# Side-chain substitutions in a minibinder for a Pseudomonas DUF2442 protein

The target was a DUF2442 domain-containing protein from the Pseudomonas fluorescens group. Its site spanned helical segments, loops and strands, with hydrophobic side chains lying among acidic ones.

Target sequence: MDEYVSESTLIPEMPDLFERLELNVDYEITFKDKEALVGQLSLDVNEGRWEASIYSVKLGRRRTFQPDEVLSVTRLGVGLIWSSGEFL

Starting binder, 87 residues in four helices: SSEEARLRVAQRIAARLGEIVGRKLEEGGVSSITLKEYVKMLVVVEEYSKSKDPELKNLASKIEKAGTQEEKVRYVFEFLRAVARLQ

Predicted structure:
């Protein structure tokens, strides 16, 4: 066993935004560049970093993003659950 | 090697997470699995993506072909259990 590989090497600390996301839930994400997409989210760990993507079936569009690109997140059927730099 | 070390660490994750997720699936079904737990399982699947083990290759195909998220989560869970049993 090489002591240079740990569980945190494979699974780094998750950004706070991503920890609030649930499986099988539709979200609307509004990005700082004003694009808005509606769909389910997926997460991945790529090169030691968490990545999120949202796939809009309606538009046939997938966008991969980091938390700092996100202006707001709305859980469909519930309401706004996240706003960058704002209390909810 | 670094590759072997990653596989050993991933196997340890599979064993621990498989126990946690297994209980949650029995008690609350797929809806009880958090996205964080699911992605941790997918990390294990990715670490073993080059495995020549026939069971893992079969499960990887089922994951890819799954028609619902519930089916996908359950096959990913089975993949973890298979990893945990590897010699």

All structures and binding outcomes described here were computed, not measured. Each trial was compared with its parent, the best design up to that point.

At the start, binder helix 1 lay against target V5, E7 and L10, with binder R16 forming a salt bridge to E7. Helix 2 covered a hydrophobic surface that included target I11, L23, L43 and W50.

## Helix 2 and its flanks

Trial 1 combined R6→K, V39→A and K40→R, and ranked about level with the parent, which was kept. Alanine still reached target L43 and W50, arginine retained the contact with target I11, and lysine held target L10 while losing V5. These mild changes left most of the packing intact.

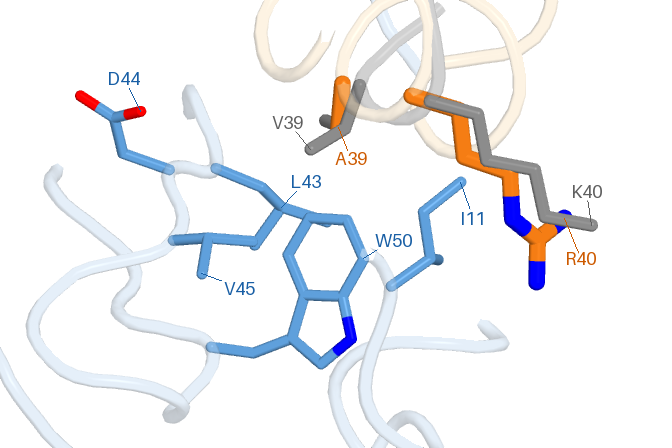
V39→A and K40→R near target I11, L43 and W50, with old side chains in gray, new ones in orange and target residues in blue. In every panel, a dashed line is a polar contact in that particular model; the text goes by what most predictions agree on, which may be fewer bonds.

With V43→S and Q69→M in trial 2, computed binding fell sharply. Binder V43 had nestled against target L10, I11 and V45, whereas Q69 only grazed the target. The variant could not be placed reliably. A small polar serine probably suited that hydrophobic patch poorly, although it was not tested alone.

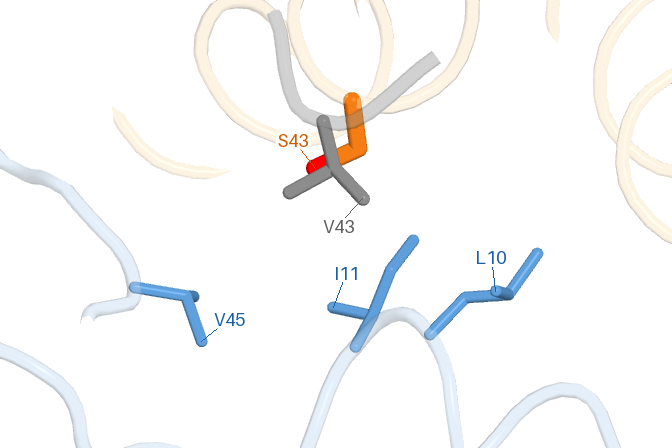
V43→S beside target L10, I11 and V45.

Trial 3 introduced L35→K and Q69→Y and ranked higher, becoming the parent. Lysine exchanged leucine's packing around target L21, L23 and L43 for hydrogen bonds to the backbone of target F18, E19 and L21, whose carbonyl oxygens are natural partners for a positive donor. Tyrosine settled against target L23 and N24, which glutamine had hardly reached. Either substitution could have offset the loss of the salt bridge between binder K36 and target E19.

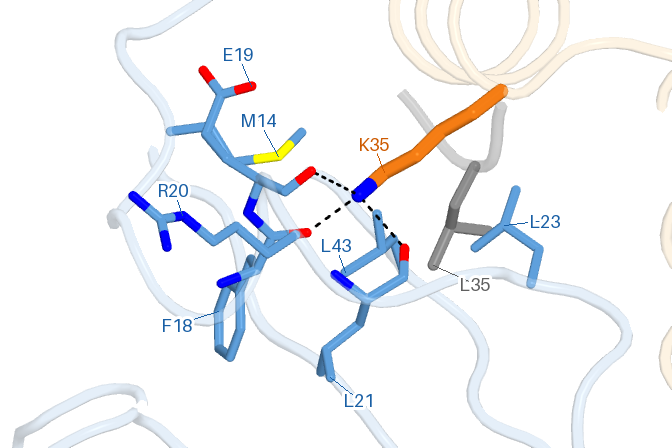
L35→K near target F18, E19, L21 and L23.

In trial 4, K35→R, L42→T and S49→R improved the modelled interface and were carried forward. Binder R35 kept the backbone hydrogen bonds and also lay against target E19. Threonine gave up most of leucine's contact with target L43 and W50, and the new R49 merely brushed target N46. Binder Y38 gained packing and a backbone hydrogen bond at target L43, so some of the benefit may have been indirect.

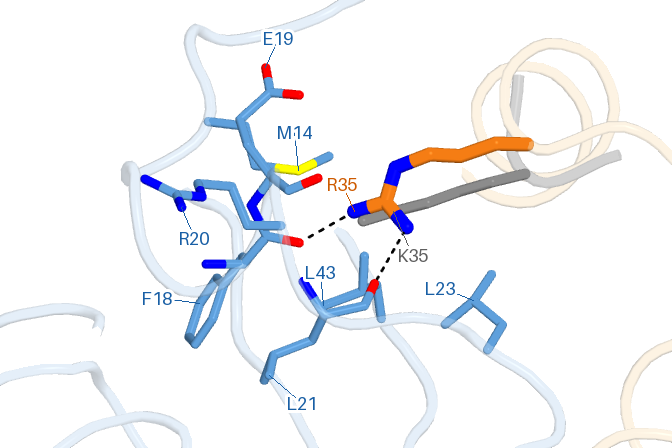
K35→R alongside target F18, E19 and L21.

## The polar rim and helix 1

Trial 5 made R6→L, E46→R and E64→R, and computed binding went down. Leucine preserved the contact with target L10. Binder R46 formed a salt bridge with target D44, but position 64 lost its backbone hydrogen bond to target R62. The binder also shifted, breaking the bonds from its R35 to target F18 and E19. The new charge pair apparently did not repay these losses.

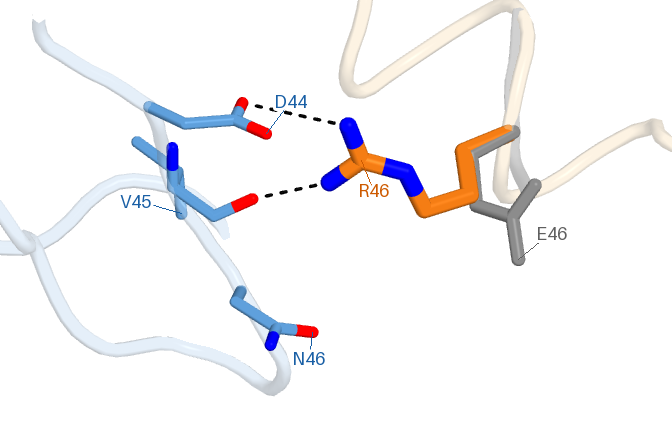
E46→R near target D44, V45 and N46, with the parent superimposed on the new pose.

The substitutions of trial 6, E46→Q and R49→L, left the ranking essentially unchanged and were not adopted. Neither new residue held a steady contact, whereas glutamate had engaged target V45, N46 and E47. In a shifted pose, binder I13 met target L10 and I11 and binder K36 met target M14, perhaps balancing what was lost here and at binder R35.

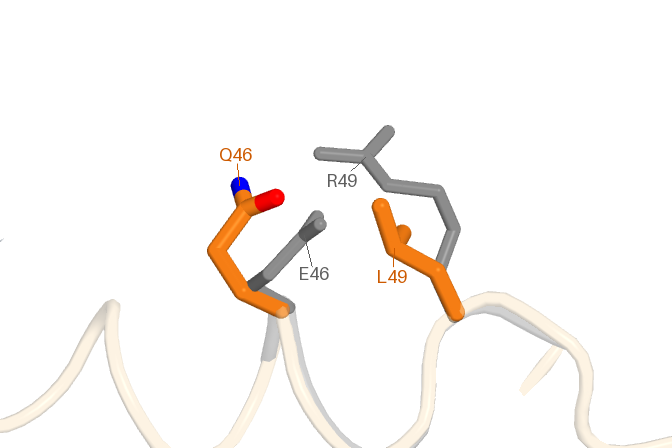
E46→Q and R49→L, with the parent superimposed on the new pose and no target residue near enough to draw.

Trial 7, comprising R6→W, R8→Q and R12→E, ranked far lower and yielded no dependable pose. Of the original arginines, only R6 had made a substantial contact, with target L10. Tryptophan may have been too bulky there, or removing so much positive charge may have disfavored an acidic target.

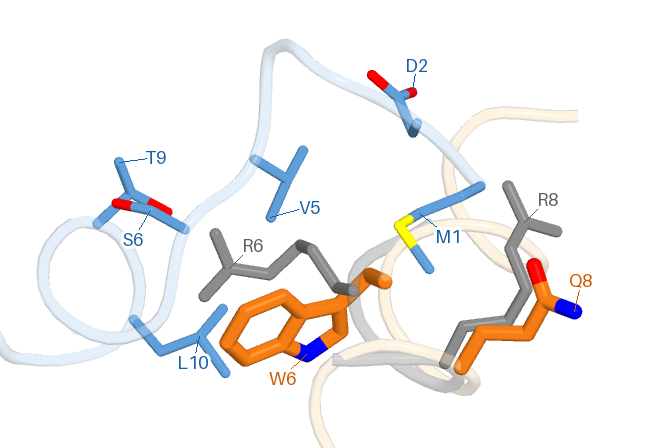
R6→W and R8→Q near target D2, V5 and L10, with the variant placed on the parent's pose.

Computed binding held about steady under R49→Y and Y69→R in trial 8, and the parent stayed. Binder position 69 lost its packing against target L23 and N24, and position 49 its faint touch on target N46. As in trial 6, the binder moved and gained contacts through its I13 and K36, which may have compensated.

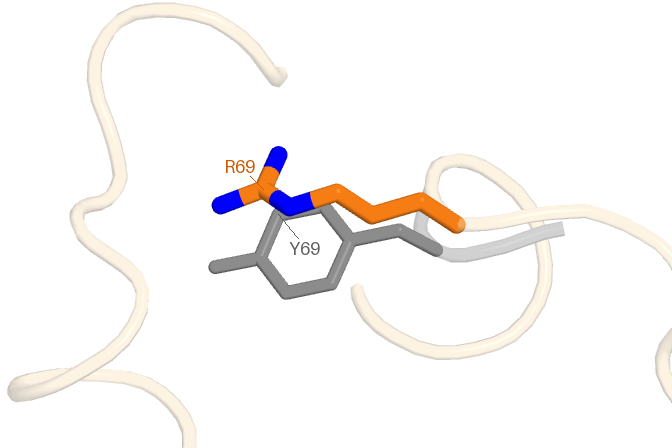
Y69→R, with the parent overlaid on the new pose and no target residue within drawing range.

Trial 9 brought together R35→M, E47→N and R49→H, and the modelled interface deteriorated. Methionine rested on target L23 and L43, but its side chain could not donate arginine's hydrogen bonds. Asparagine still met target L10, and histidine made no lasting contact. The pose shifted and binder Y38 lost its hold on target L43, another plausible cost.

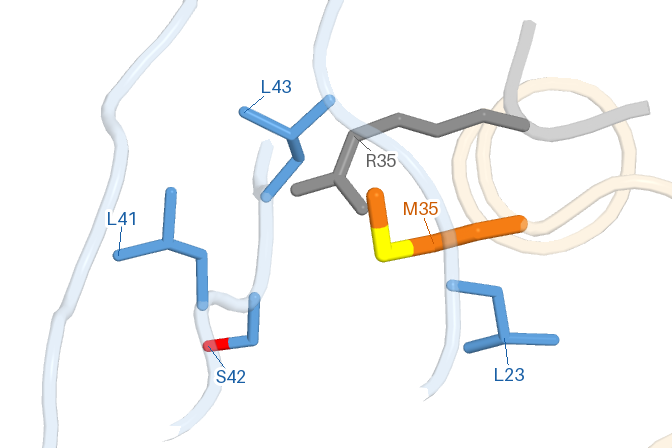
R35→M near target L23 and L43, with the parent overlaid on the new pose.

## The target's strands and the patch around W50

In trial 10, V39→F, T42→V and K72→Y raised computed binding, giving a new parent. Phenylalanine reached target M14, L43 and W50, while valine packed against W50, which the similarly sized but polar threonine had only skimmed. Binder K72 had formed a salt bridge with target D44. Tyrosine replaced it with a hydrogen bond and laid its ring against target S42, D44 and Y55. Broader packing probably explained the gain, though no substitution was isolated.

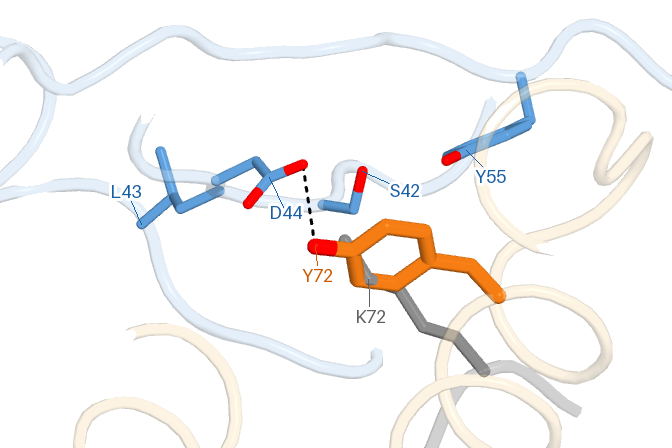
K72→Y against target S42, D44 and Y55.

Y38→H and I63→E, paired in trial 11, were expected to hurt badly, and no reliable complex emerged. Binder Y38 had lain on target L23 and L43 and bonded to the L43 backbone, a combination that the shorter, more polar histidine might not reproduce. Binder I63 had scarcely touched target R62, but a charge there could have disturbed the binder's own fold.

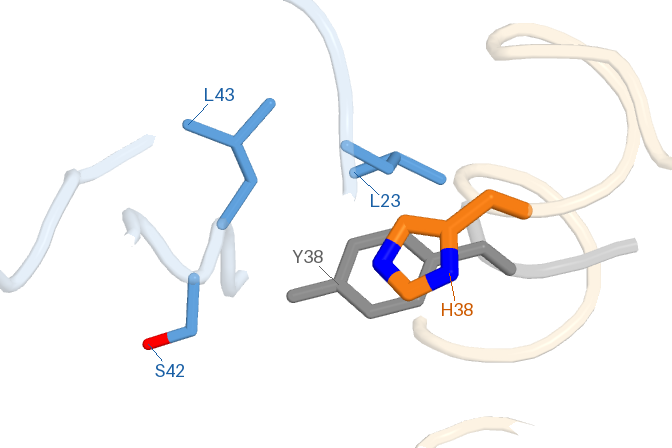
Y38→H beside target L23, S42 and L43.

Trial 12 tested Y38→M and Y69→Q and ranked much lower, with its pose uncertain. In the parent, binder Y69 spread across target L23, N24, Q40, L41 and S42, adjoining the surface under binder Y38. Replacing both rings with flexible chains likely removed a broad, continuous area of packing.

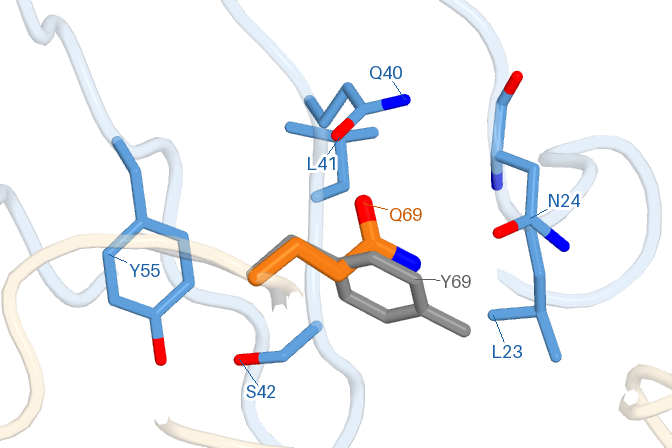
Y69→Q near target L23, N24 and Q40, with the variant placed on the parent's pose.

After A10→N and V42→H in trial 13, computed binding dropped steeply. Binder A10 had sat just within reach of target L10, and binder V42 against target W50. Larger polar residues may have fitted these spots poorly, but there was no trustworthy pose to confirm it.

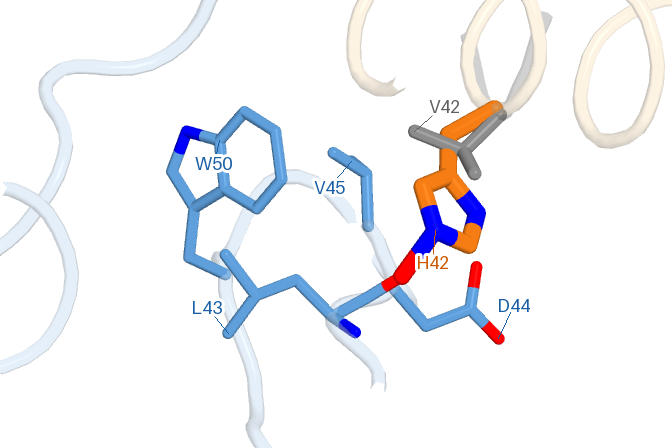
V42→H next to target L43, V45 and W50.

Trial 14 applied F39→Q, E46→D and Y72→M, and the modelled interface deteriorated severely. The binder adopted a different pose, in which glutamine only grazed target V5, methionine had no stable partner, and aspartate lay near the like-charged target E7. Losing the aromatic contacts with target W50 and Y55 may have undermined the earlier arrangement.

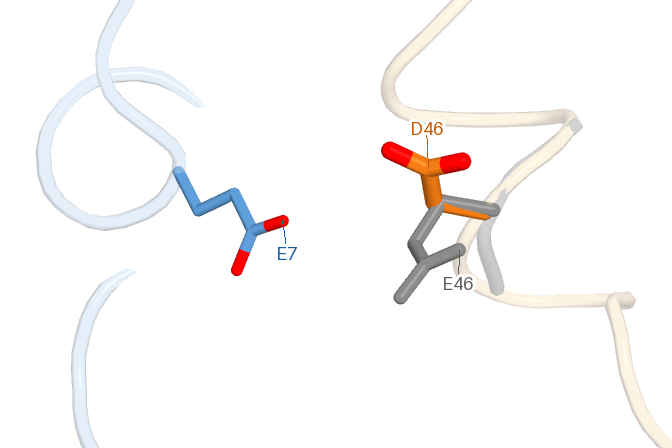
E46→D near target E7, with the parent superimposed on the new pose.

The variant in trial 15 carried V42→L, V43→I and I63→V and ranked far below the parent. Leucine still met target W50, isoleucine still met target L10 and I11, and position 63 remained marginal. Binder S31 and E47 lost their packing on target N24 and L10, respectively. Added bulk on helix 2 may have hindered close seating, but the contacts did not explain so large a fall.

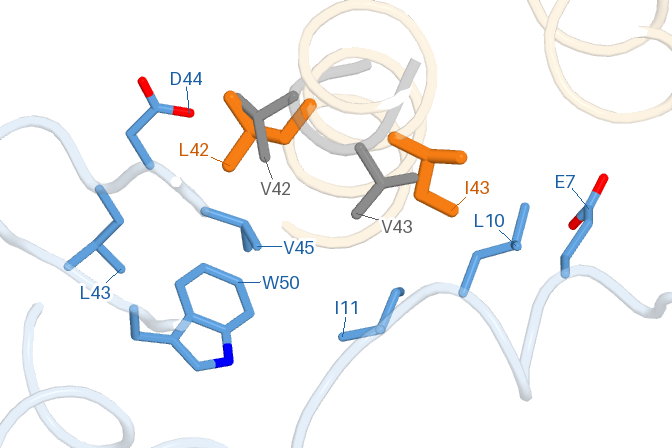
V43→I and V42→L among target L10, I11, D44 and W50.

Trial 16 paired F39→V with E46→S; computed binding went up, and both were retained. Valine kept the contact with target W50 and exchanged M14 and L43 for I11. Serine hydrogen-bonded to the backbone of target V45, where glutamate had bonded to that of target E47 and G48. Binder Y72 also gained a bond to the target L43 backbone. Smaller side chains may have allowed a closer fit, and phenylalanine was evidently dispensable in this setting.

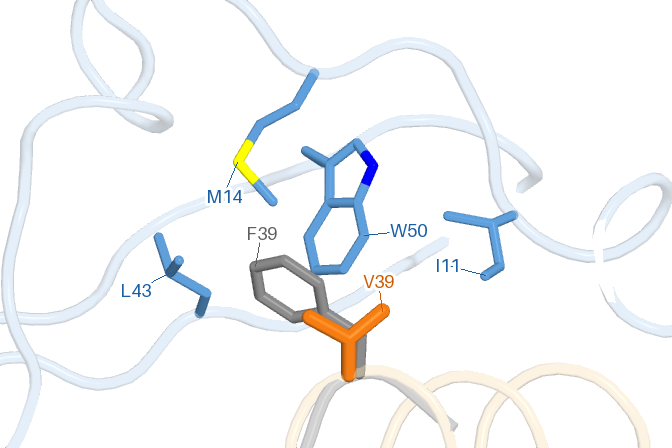
F39→V among target I11, M14, L43 and W50.

## The edges near target L10 and R62

R6→A, V9→L and E64→T lowered the ranking in trial 17. Alanine retained little of arginine's packing on target L10, although leucine added target S6 and threonine kept the backbone bond to target R62. Binder E47 also lost target L10, and binder Y69 lost target L41. Thinner coverage of L10 was one possible cause.

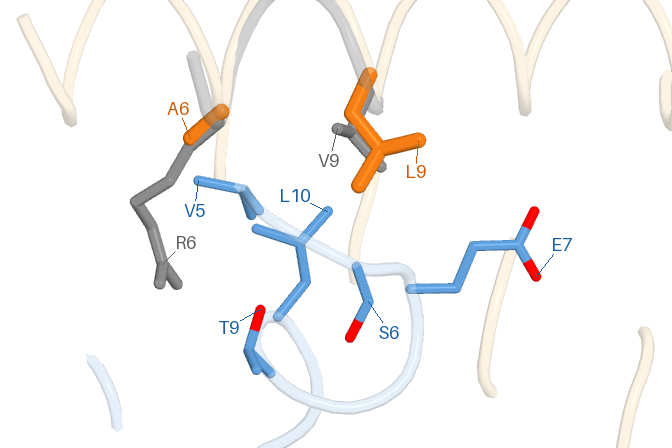
V9→L and R6→A near target V5, S6, E7 and L10.

With S31→T, A66→L and Y69→H in trial 18, the modelled interface deteriorated greatly. Histidine stayed on target L23 and N24 but lacked tyrosine's packing along target Q40 to S42. Binder positions 63, 64 and 66 all lost their backbone hydrogen bonds to target R62, while position 31 lost only a slight contact. The smaller ring and the disturbance around target R62 may both have contributed.

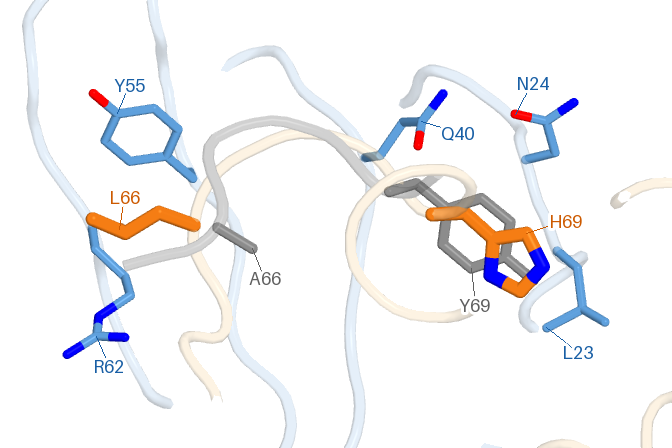
Y69→H and A66→L near target L23, N24, Y55 and R62, with the parent overlaid on the new pose.

Trial 19 consisted of Y38→L, I63→V and A66→M, which together were expected to hurt binding. Leucine hardly reached target L23 and made neither of tyrosine's interactions with target L43. Binder M66 preserved its backbone bond to target R62, but binder V63 did not. As in trials 11 and 12, the result suggested a need for tyrosine at position 38, though it was never changed alone.

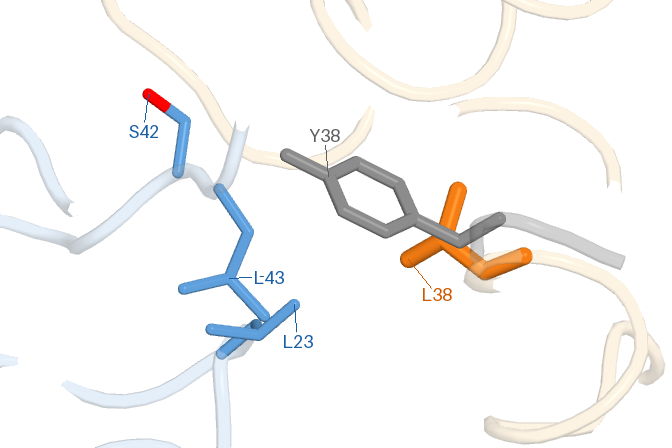
Y38→L beside target L23, S42 and L43.

## The interface as a whole

The best design came from trial 16. It ranked far above the start, had a confidently predicted interface, and carried L35→R, L42→V, E46→S, S49→R, Q69→Y and K72→Y.

Final sequence: SSEEARLRVAQRIAARLGEIVGRKLEEGGVSSITRKEYVKMVVVVSEYRKSKDPELKNLASKIEKAGTYEEYVRYVFEFLRAVARLQ

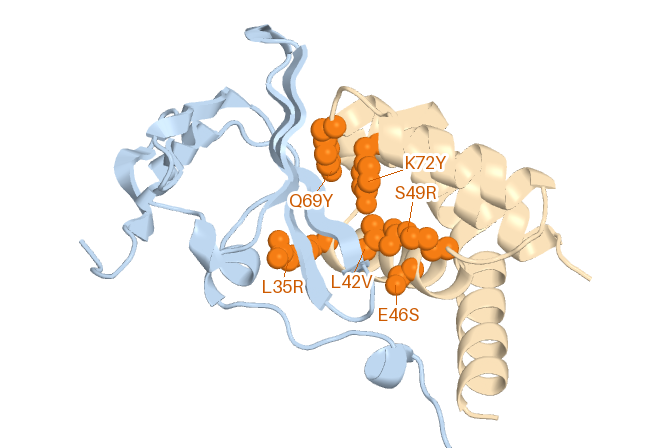
The final complex, with the target in pale blue, the binder in pale orange and side chains that differ from the start as orange spheres.

Because substitutions were always tested in groups, preferences at single positions remain inferences. The predictions favored tyrosines at binder positions 38, 69 and 72, supplying broad packing across target L23 and the strands, along with hydrogen bonds to target L43 and D44. They favored compact valines at binder positions 39, 42 and 43 over target L10, I11 and W50, and arginine or lysine at position 35 to bond with the backbone of target F18, E19 and L21.

At the rim, the favored design placed binder S46 on the target V45 backbone, paired binder R16 and K40 with target E7 and binder R49 with target D44, and kept its backbone bonds to target R62. The predictions generally disfavored replacing the tyrosines, adding bulk at positions 42 and 43, putting serine at 43, or stripping arginines from helix 1.